# Changing a minibinder for a Bro-N domain-containing protein

The target is a Bro-N domain-containing protein from Bacteroidaceae, possibly just one domain of it.

Target sequence: MYEQKQKVVNHPLFGEIQVSQGEKGNTLYRAATVAERIGISDYKSYVGKTIKSYSIKIPKVNGLGYTTKMPIKFVDEDGIRSMLLIVCEQKIHRAMKDYKTQLTKL

Starting binder: SPEDFLEILLRGLRALVSAKPEEREEAAREVYEELRAFAEENGVEDLEEYMGEEEFVRQLTSLSIIRAIDAAFRIFEAFAQ

This is the structural model for those sequences.
Amino acid sequence: MYEQKQKVVNHPLFGEIQVSQGEKGNTLYRAATVAERIGISDYKSYVGKTIKSYSIKIPKVNGLGYTTKMPIKFVDEDGIRSMLLIVCEQKIHRAMKDYKTQLTKL
Amino acid sequence: SPEDFLEILLRGLRALVSAKPEEREEAAREVYEELRAFAEENGVEDLEEYMGEEEFVRQLTSLSIIRAIDAAFRIFEAFAQ
């Protein structure tokens, strides 16, 4: 087990986002930030369930000055694609619904 | 029907996201080709005016996938009066 390092990068699509290095040397992205930037409000219904997540304990200094480690969920690039598919599916279903509504108003 | 256009798009997206990385480009080309064929059969020509094939494939295989979907919606609106 190797020590995981986190940093904040400026991603072209997500802006400032916390990343980590996965076991295969791949980049992991903070799931909450990806969800916020692509517009998934209920991302916890997917991440850690149908979408693979990586829980990484991040050092945090609490209000008493003690350092604790909080588990934060990250996703790999395939996880981002699955989250994007969810957004696209919602858009397509909305378009189908709107089209059917227009037909009933004719 | 315009709904069939959206079903082709949805099926293609699911296949693309499930594809192995090395197969994604071809999966994306298949989506574009099916959409183009369907649009031409239904009187919507020159899909290149909305988004060319190479740009569509690039957007659809990248993390900019929503931009390709938005282009497809403009084509869909040409059907759905």

Nothing here is measured: every structure and every effect on binding is a computer prediction.

## Round 1: glutamate 3 to alanine, arginine 24 to lysine

The binder's Glu3 rests against target Tyr99 and Lys100. Its Arg24 forms a salt bridge with target Asp78 and lies against the like-charged Arg81. Should we expect these changes to leave binding intact, or alter it?

Alter it, for the worse, so the starting design remains the running best. Ala3 reaches only Tyr99, Lys24 makes no lasting contact, and binder Val17 leaves Arg81. Keeping a positive charge does not preserve the salt bridge here, though either change could explain the loss.

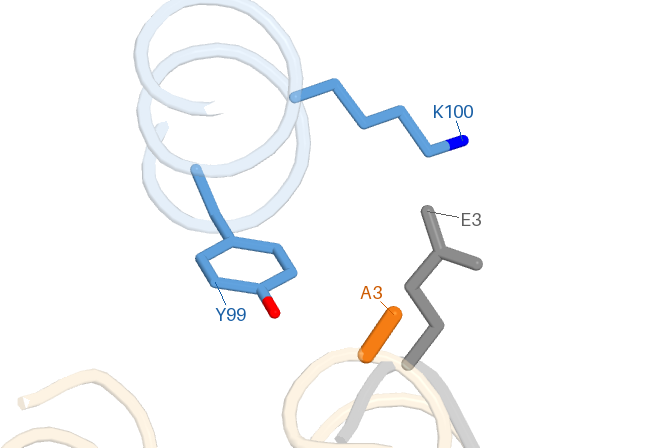
Glutamate 3 to alanine, with the old side chain gray, the new one orange, and target Tyr99 and Lys100 blue. The close-ups each come from a single predicted structure, whose polar contacts are dashed; some don't hold up in repeat predictions, and the text doesn't count them.

## Round 2: leucine 63 to phenylalanine, aspartate 70 to alanine

The binder's loop residue Leu63 nestles among target Leu13, Phe14, Ile80, Arg81 and Leu84, while Asp70 grazes target Lys91. With both changed, which way would predicted binding move?

Sharply downward, and the pair is discarded. No reliable bound arrangement emerges, so contacts cannot tell us which change is responsible.

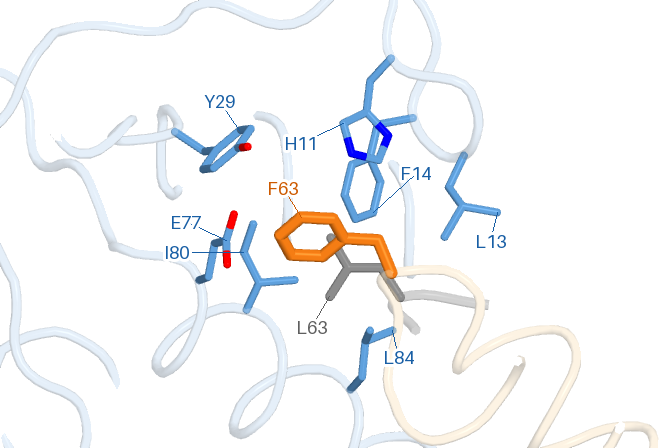
Leucine 63 to phenylalanine, near target Leu13, Phe14, Ile80 and Leu84.

## Round 3: serine 64 to methionine

Ser64, in the same binder loop, only brushes target Leu13. Could methionine give a tighter predicted hold?

No, a looser one, and serine stays. Met64 does settle against that leucine, and the binder's own Leu13 gains target Leu85. However, binder Arg14 and Val17 lose their packing on Leu85 and Arg81, so the local gain may come at the first helix's expense.

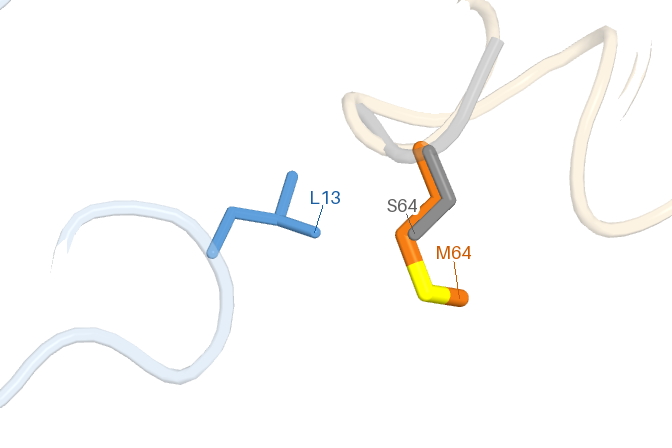
Serine 64 to methionine, beside target Leu13.

## Round 4: leucine 63 to tyrosine

Binder Leu63 sits in the largely hydrophobic patch around target Phe14, Ile80 and Leu84. Judge the tyrosine variant: does predicted binding drop?

Yes, steeply, so leucine stays. Tyr63 hydrogen-bonds to target Glu77 and reaches His11, but gives up Phe14 and Arg81, and binder Arg14 and Val17 again lose packing. Accommodating a large ring with a polar tip probably costs more than the hydrogen bond repays.

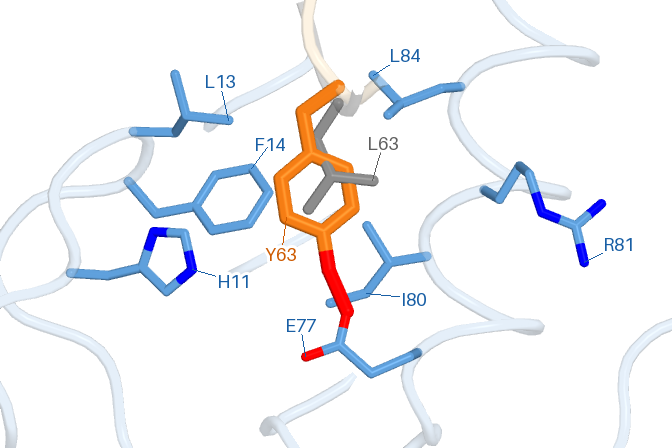
Leucine 63 to tyrosine, among target His11, Leu13, Phe14, Glu77, Arg81 and Leu84.

## Round 5: leucine 13 to phenylalanine, arginine 24 to methionine

The binder's Leu13 lightly touches target Leu85, Cys88 and Ile92, and Arg24 pairs with target Asp78. Should we expect binding to stay as it is?

No, expect it to become much worse, and neither change is kept. The model cannot place the binder with confidence. Methionine cannot form the salt bridge and phenylalanine may crowd the target helix, but their effects are inseparable here.

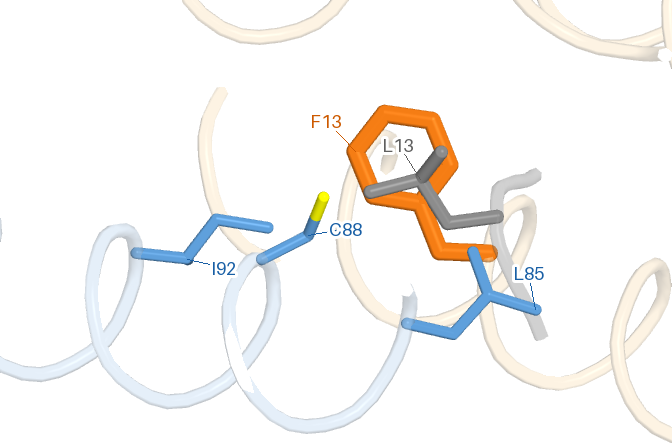
Binder leucine 13 to phenylalanine, facing target Leu85, Cys88 and Ile92.

## Round 6: arginine 24 to tryptophan

Binder Arg24 lies between an opposite charge, target Asp78, and a like charge, Arg81. If the running best acquires tryptophan here, where does predicted binding go?

Down, most likely, so arginine stays. Trp24 still leans on Arg81, but the salt bridge disappears and neighboring packing shifts. This lone change suggests that pairing with Asp78 is worth more than relief from the nearby positive charge.

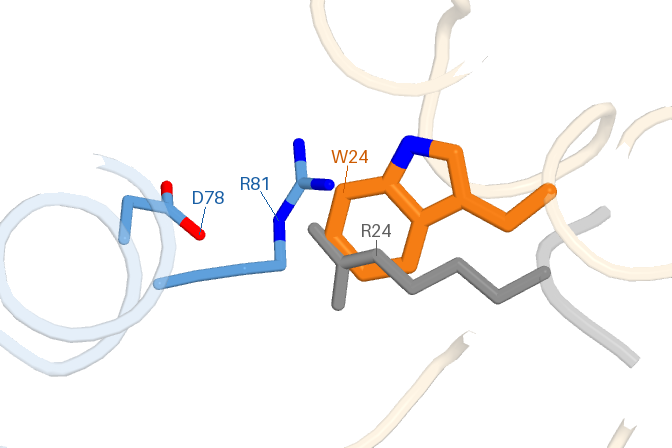
Arginine 24 to tryptophan, beside target Asp78 and Arg81.

## Round 7: leucine 10 to histidine, leucine 63 to histidine

Binder Leu10 lies against target Glu89 and Ile92, while Leu63 occupies the patch around target Phe14. Could histidines tighten the modelled grip?

No, it is far looser, and both leucines stay. No convincing complex forms. Polar rings plausibly suit these greasy surfaces poorly, although neither histidine is tested alone.

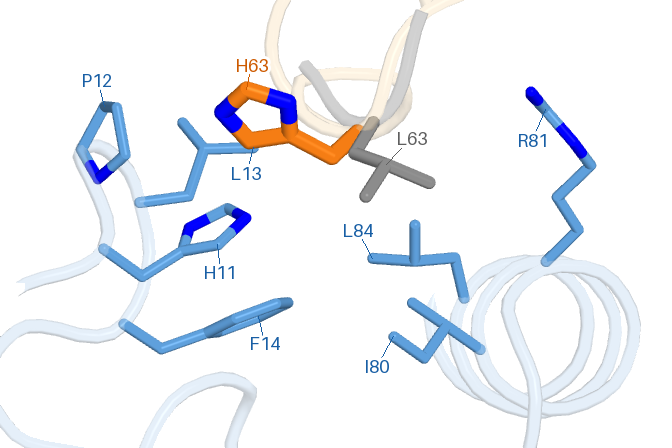
Leucine 63 to histidine, overlaid on the earlier design's pose near target Leu13, Phe14, Ile80 and Leu84.

## Round 8: isoleucine 8 to arginine

Ile8, on the binder's first helix, has no lasting contact with the target. Does predicted binding fall when it becomes arginine?

No, it climbs, and the Arg8 design becomes the running best. Arginine makes no lasting target contact either, so the interface does not explain the gain. A charged side chain may simply suit this part of the binder better.

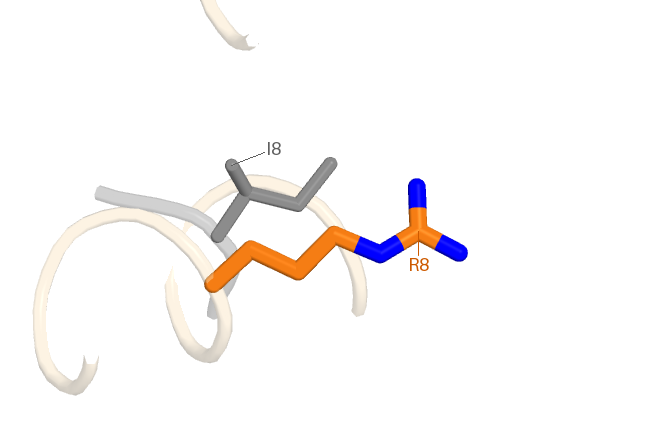
Isoleucine 8 to arginine, with no target residue near enough to show.

## Round 9: arginine 24 to asparagine, phenylalanine 79 to leucine

Binder Arg24 bridges to target Asp78, and Phe79 just skims target Tyr99. Should we expect this pair of changes to preserve binding, or shift it?

Shift it, for the worse, so both are dropped. Neither new residue keeps a stable target contact, and packing rearranges elsewhere. The missing salt bridge fits the earlier losses at position 24, but Leu79 may contribute.

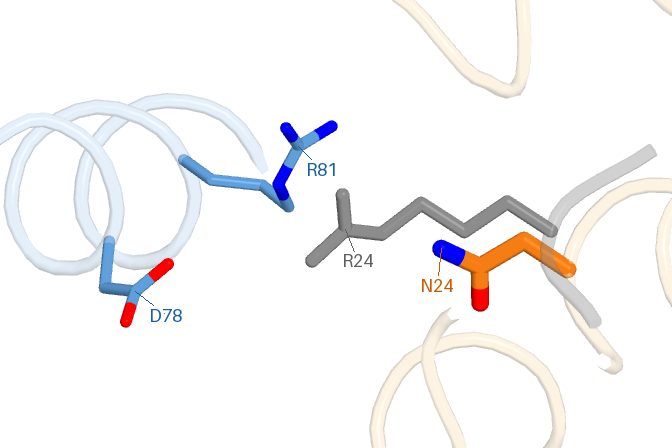
Arginine 24 to asparagine, near target Asp78 and Arg81.

## Round 10: leucine 63 to phenylalanine

In the running best, binder Leu63 touches target Glu77, Ile80 and Arg81. Which direction would predicted binding take with phenylalanine as the only change?

Downward, most likely, and leucine stays. Phe63 keeps those neighbors and adds target Leu13, Phe14 and Leu84. The contacts do not account for the decline, a reminder that touching more residues need not mean fitting better.

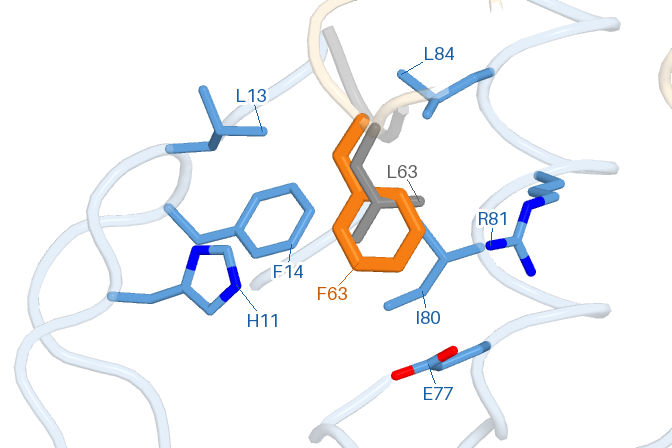
Leucine 63 to phenylalanine, among target Leu13, Phe14, Glu77, Ile80, Arg81 and Leu84.

## Round 11: proline 2 to tyrosine, glutamate 3 to lysine

Binder Pro2 rests on target Tyr99, while Glu3 now only grazes Tyr99 and Lys100. Could these replacements strengthen the predicted hold?

No, it weakens greatly, and they are set aside. The binder's placement becomes uncertain. Lys3 might repel target Lys100, or losing proline might unsettle the start of the helix.

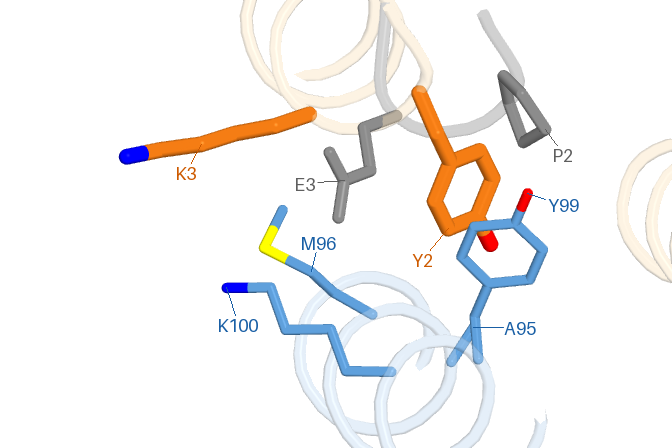
Proline 2 to tyrosine and glutamate 3 to lysine, near target Tyr99 and Lys100.

## Round 12: leucine 6 to valine, phenylalanine 73 to tyrosine

Binder Leu6 covers target Ile92, Ala95 and Met96, and Phe73 meets Lys91, Ile92 and Ala95. Judge this variant: does computed binding drop?

Yes, a long way, and the running best stands. Val6 loses Ala95, while Tyr73 keeps only Ala95. Binder Phe76 and Ala80 gain contacts, apparently without compensating. Shorter reach at position 6, an added hydroxyl at 73, or both may spoil the hydrophobic fit.

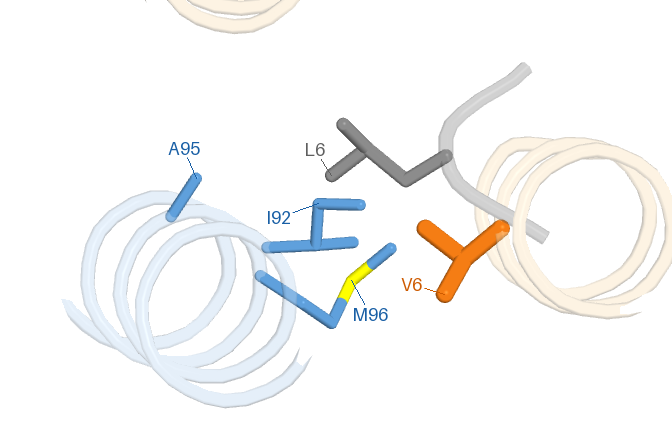
Leucine 6 to valine, facing target Ile92, Ala95 and Met96.

## Round 13: leucine 63 to phenylalanine, isoleucine 65 to methionine

Binder Leu63 contacts target Glu77, Ile80 and Arg81, and Ile65 sits on Leu84. Should we expect changing both to leave binding intact, or move it?

Move it, for the better, and both join Arg8 in the running best. Phe63 adds target Phe14 and Leu84, and Met65 extends from Leu84 to Cys88, although binder Thr61 loses a backbone hydrogen bond to Arg81.

Phe63 alone fares worse in round 10, so Met65 makes the difference in this pairing. Its flexible chain may help the ring settle, but it is not tested without Phe63.

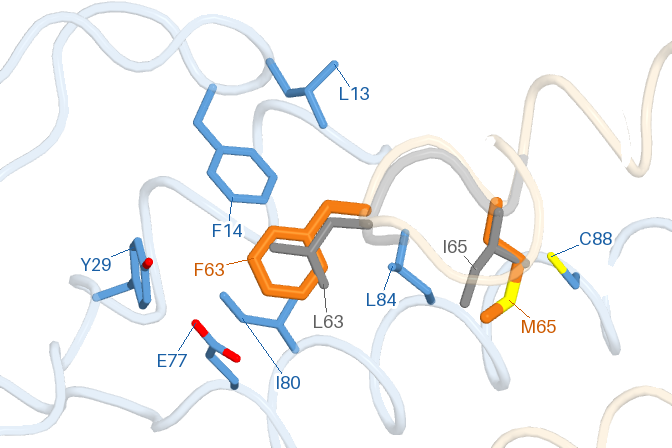
Leucine 63 to phenylalanine and isoleucine 65 to methionine, near target Phe14, Ile80, Leu84 and Cys88.

## Round 14: leucine 13 to methionine, isoleucine 66 to alanine

The binder's Leu13 now rests on target Cys88, and Ile66 lies against target Leu84, Val87 and Lys91. Were the running best to take both changes, how would predicted binding respond?

It would fall sharply, so neither is adopted. Met13 retains Cys88, but Ala66 only brushes Leu84. Binder Phe63 loses Leu84 while gaining target Tyr29, and Met65 loses Cys88. Lost bulk at position 66 is a plausible cause, though Met13 cannot be ruled out.

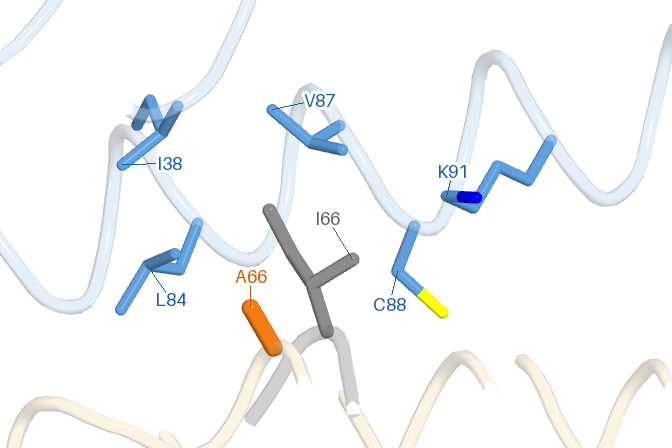
Isoleucine 66 to alanine, opposite target Leu84, Val87 and Lys91.

## Round 15: isoleucine 66 to arginine

Binder Ile66 fits against target Leu84, Val87 and Lys91. Could arginine give a firmer predicted hold?

No, a looser one, and isoleucine stays. Arg66 keeps Leu84 and Val87 and reaches target Ile38, hydrogen-bonding to its backbone, but loses Lys91. A positive charge near that lysine probably suits the site less well than compact hydrophobic bulk.

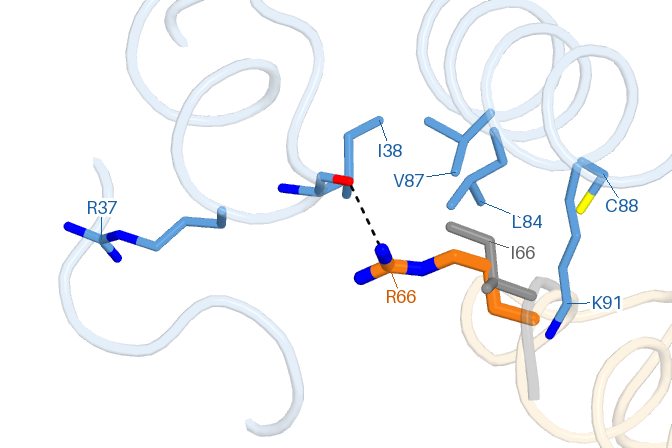
Isoleucine 66 to arginine, among target Ile38, Leu84, Val87 and Lys91.

## Round 16: threonine 61 to tryptophan, phenylalanine 63 to arginine

Binder Thr61 makes glancing contact with target Arg81, and Phe63 sits among Phe14, Glu77, Ile80, Arg81 and Leu84. Does predicted binding decline with both replaced?

Yes, severely, and the pair is discarded. The model finds no dependable way to seat the binder. Burying a charge in this patch is probably costly, though the bulky Trp61 could also interfere.

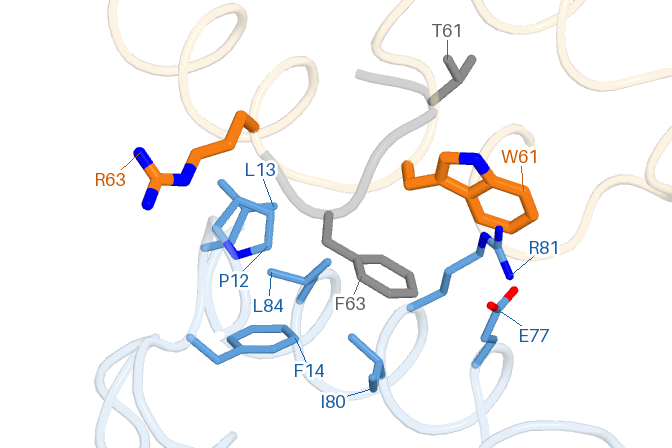
Threonine 61 to tryptophan and phenylalanine 63 to arginine, overlaid on the earlier design's pose near target Phe14, Arg81 and Leu84.

## Round 17: glutamate 7 to glycine, leucine 10 to phenylalanine

Binder Glu7 leans on target Met96, and Leu10 on Glu89 and Ile92. Should we expect binding to hold steady, or change?

Expect a large change for the worse, leaving the running best as it is. The bound position is unresolved. Glycine may destabilize the binder's helix, and phenylalanine may be too large for the space.

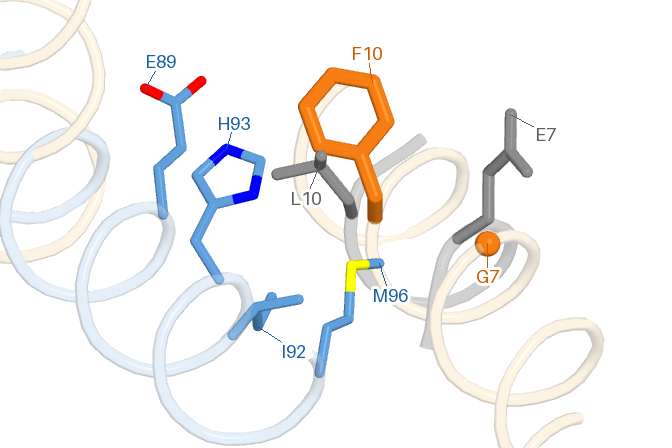
Glutamate 7 to glycine and leucine 10 to phenylalanine, overlaid on the earlier design's pose near target Glu89, Ile92 and Met96.

## Round 18: serine 64 to tyrosine, methionine 65 to phenylalanine

Binder Ser64 skims target Leu13, while Met65 spans target Leu84 and Cys88. With aromatic rings at both positions, which way would predicted binding go?

Far downward, so neither is kept. Tyr64 meets target Pro12 and Leu13, and Phe65 keeps methionine's partners. Binder Phe63, however, trades Phe14, Arg81 and Leu84 for target His11. The added bulk seems to push it out of its patch.

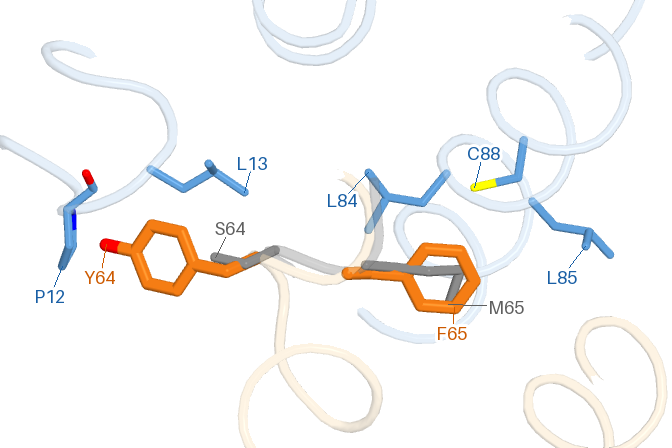
Serine 64 to tyrosine and methionine 65 to phenylalanine, near target Pro12, Leu13, Leu84 and Cys88.

## Round 19: isoleucine 69 to valine, phenylalanine 73 to leucine

Binder Ile69 rests on target Cys88, and Phe73 on Lys91, Ile92 and Ala95. Could smaller side chains give a tighter modelled hold?

Yes, and this becomes the running best. Val69 keeps Cys88, Leu73 keeps Lys91 and Ile92 but releases Ala95, and binder Leu6 gains packing on Ile92. Trimming while staying hydrophobic may let the helices nest more closely, though the credit belongs to the pair.

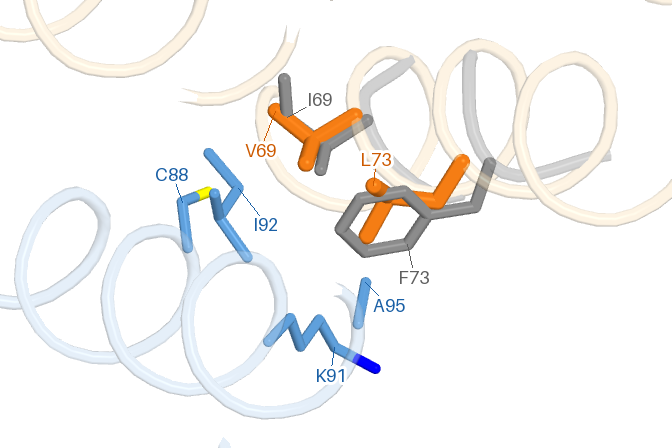
Isoleucine 69 to valine and phenylalanine 73 to leucine, facing target Cys88, Lys91, Ile92 and Ala95.

## What this target wants from a binder

The best design overall carries Arg8, Phe63, Met65, Val69 and Leu73. It is predicted to bind far better than the starting design, with a confidently modelled interface.

Final binder: SPEDFLERLLRGLRALVSAKPEEREEAAREVYEELRAFAEENGVEDLEEYMGEEEFVRQLTSFSMIRAVDAALRIFEAFAQ

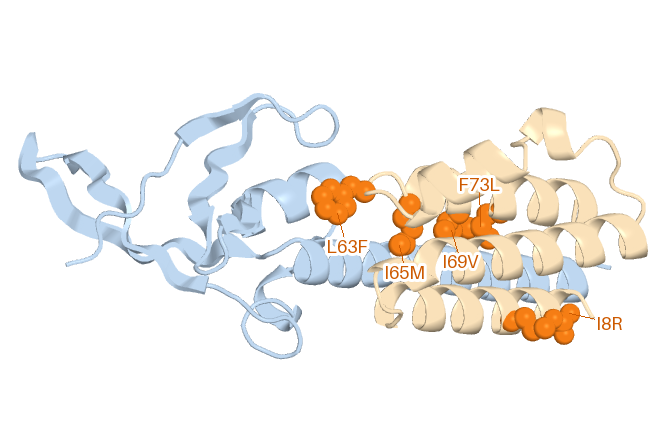
The whole final complex, with the target pale blue, the binder pale orange, and side chains that differ from the start as orange spheres.

The predictions favor hydrophobic side chains of moderate size along the target helix from Leu84 to Met96. Binder Leu6, Leu9, Leu10 and Val17 supply these from the first helix, and Met65, Ile66, Val69 and Leu73 from the fourth. Binder Pro2, Phe76 and Ala80 gather around target Tyr99.

For the patch around target Phe14, Ile80 and Leu84, they favor a nonpolar residue at binder position 63: leucine, or phenylalanine when accompanied by Met65, with a small serine at 64. Binder Arg24 is worth keeping for its salt bridge to target Asp78. The final model also pairs binder Arg14 with target Glu89, and Asp70 with target Lys91. Arginine is favored at binder position 8, away from the interface.

The predictions discourage polar or charged side chains at binder position 63, arginine at 66, and extra bulk at 64. With less certainty, because the changes come in pairs, they also argue against shrinking positions 6 and 66, placing rings at 10 and 13, and disturbing Pro2 and Glu3. A new contact or hydrogen bond is best judged alongside the packing it displaces.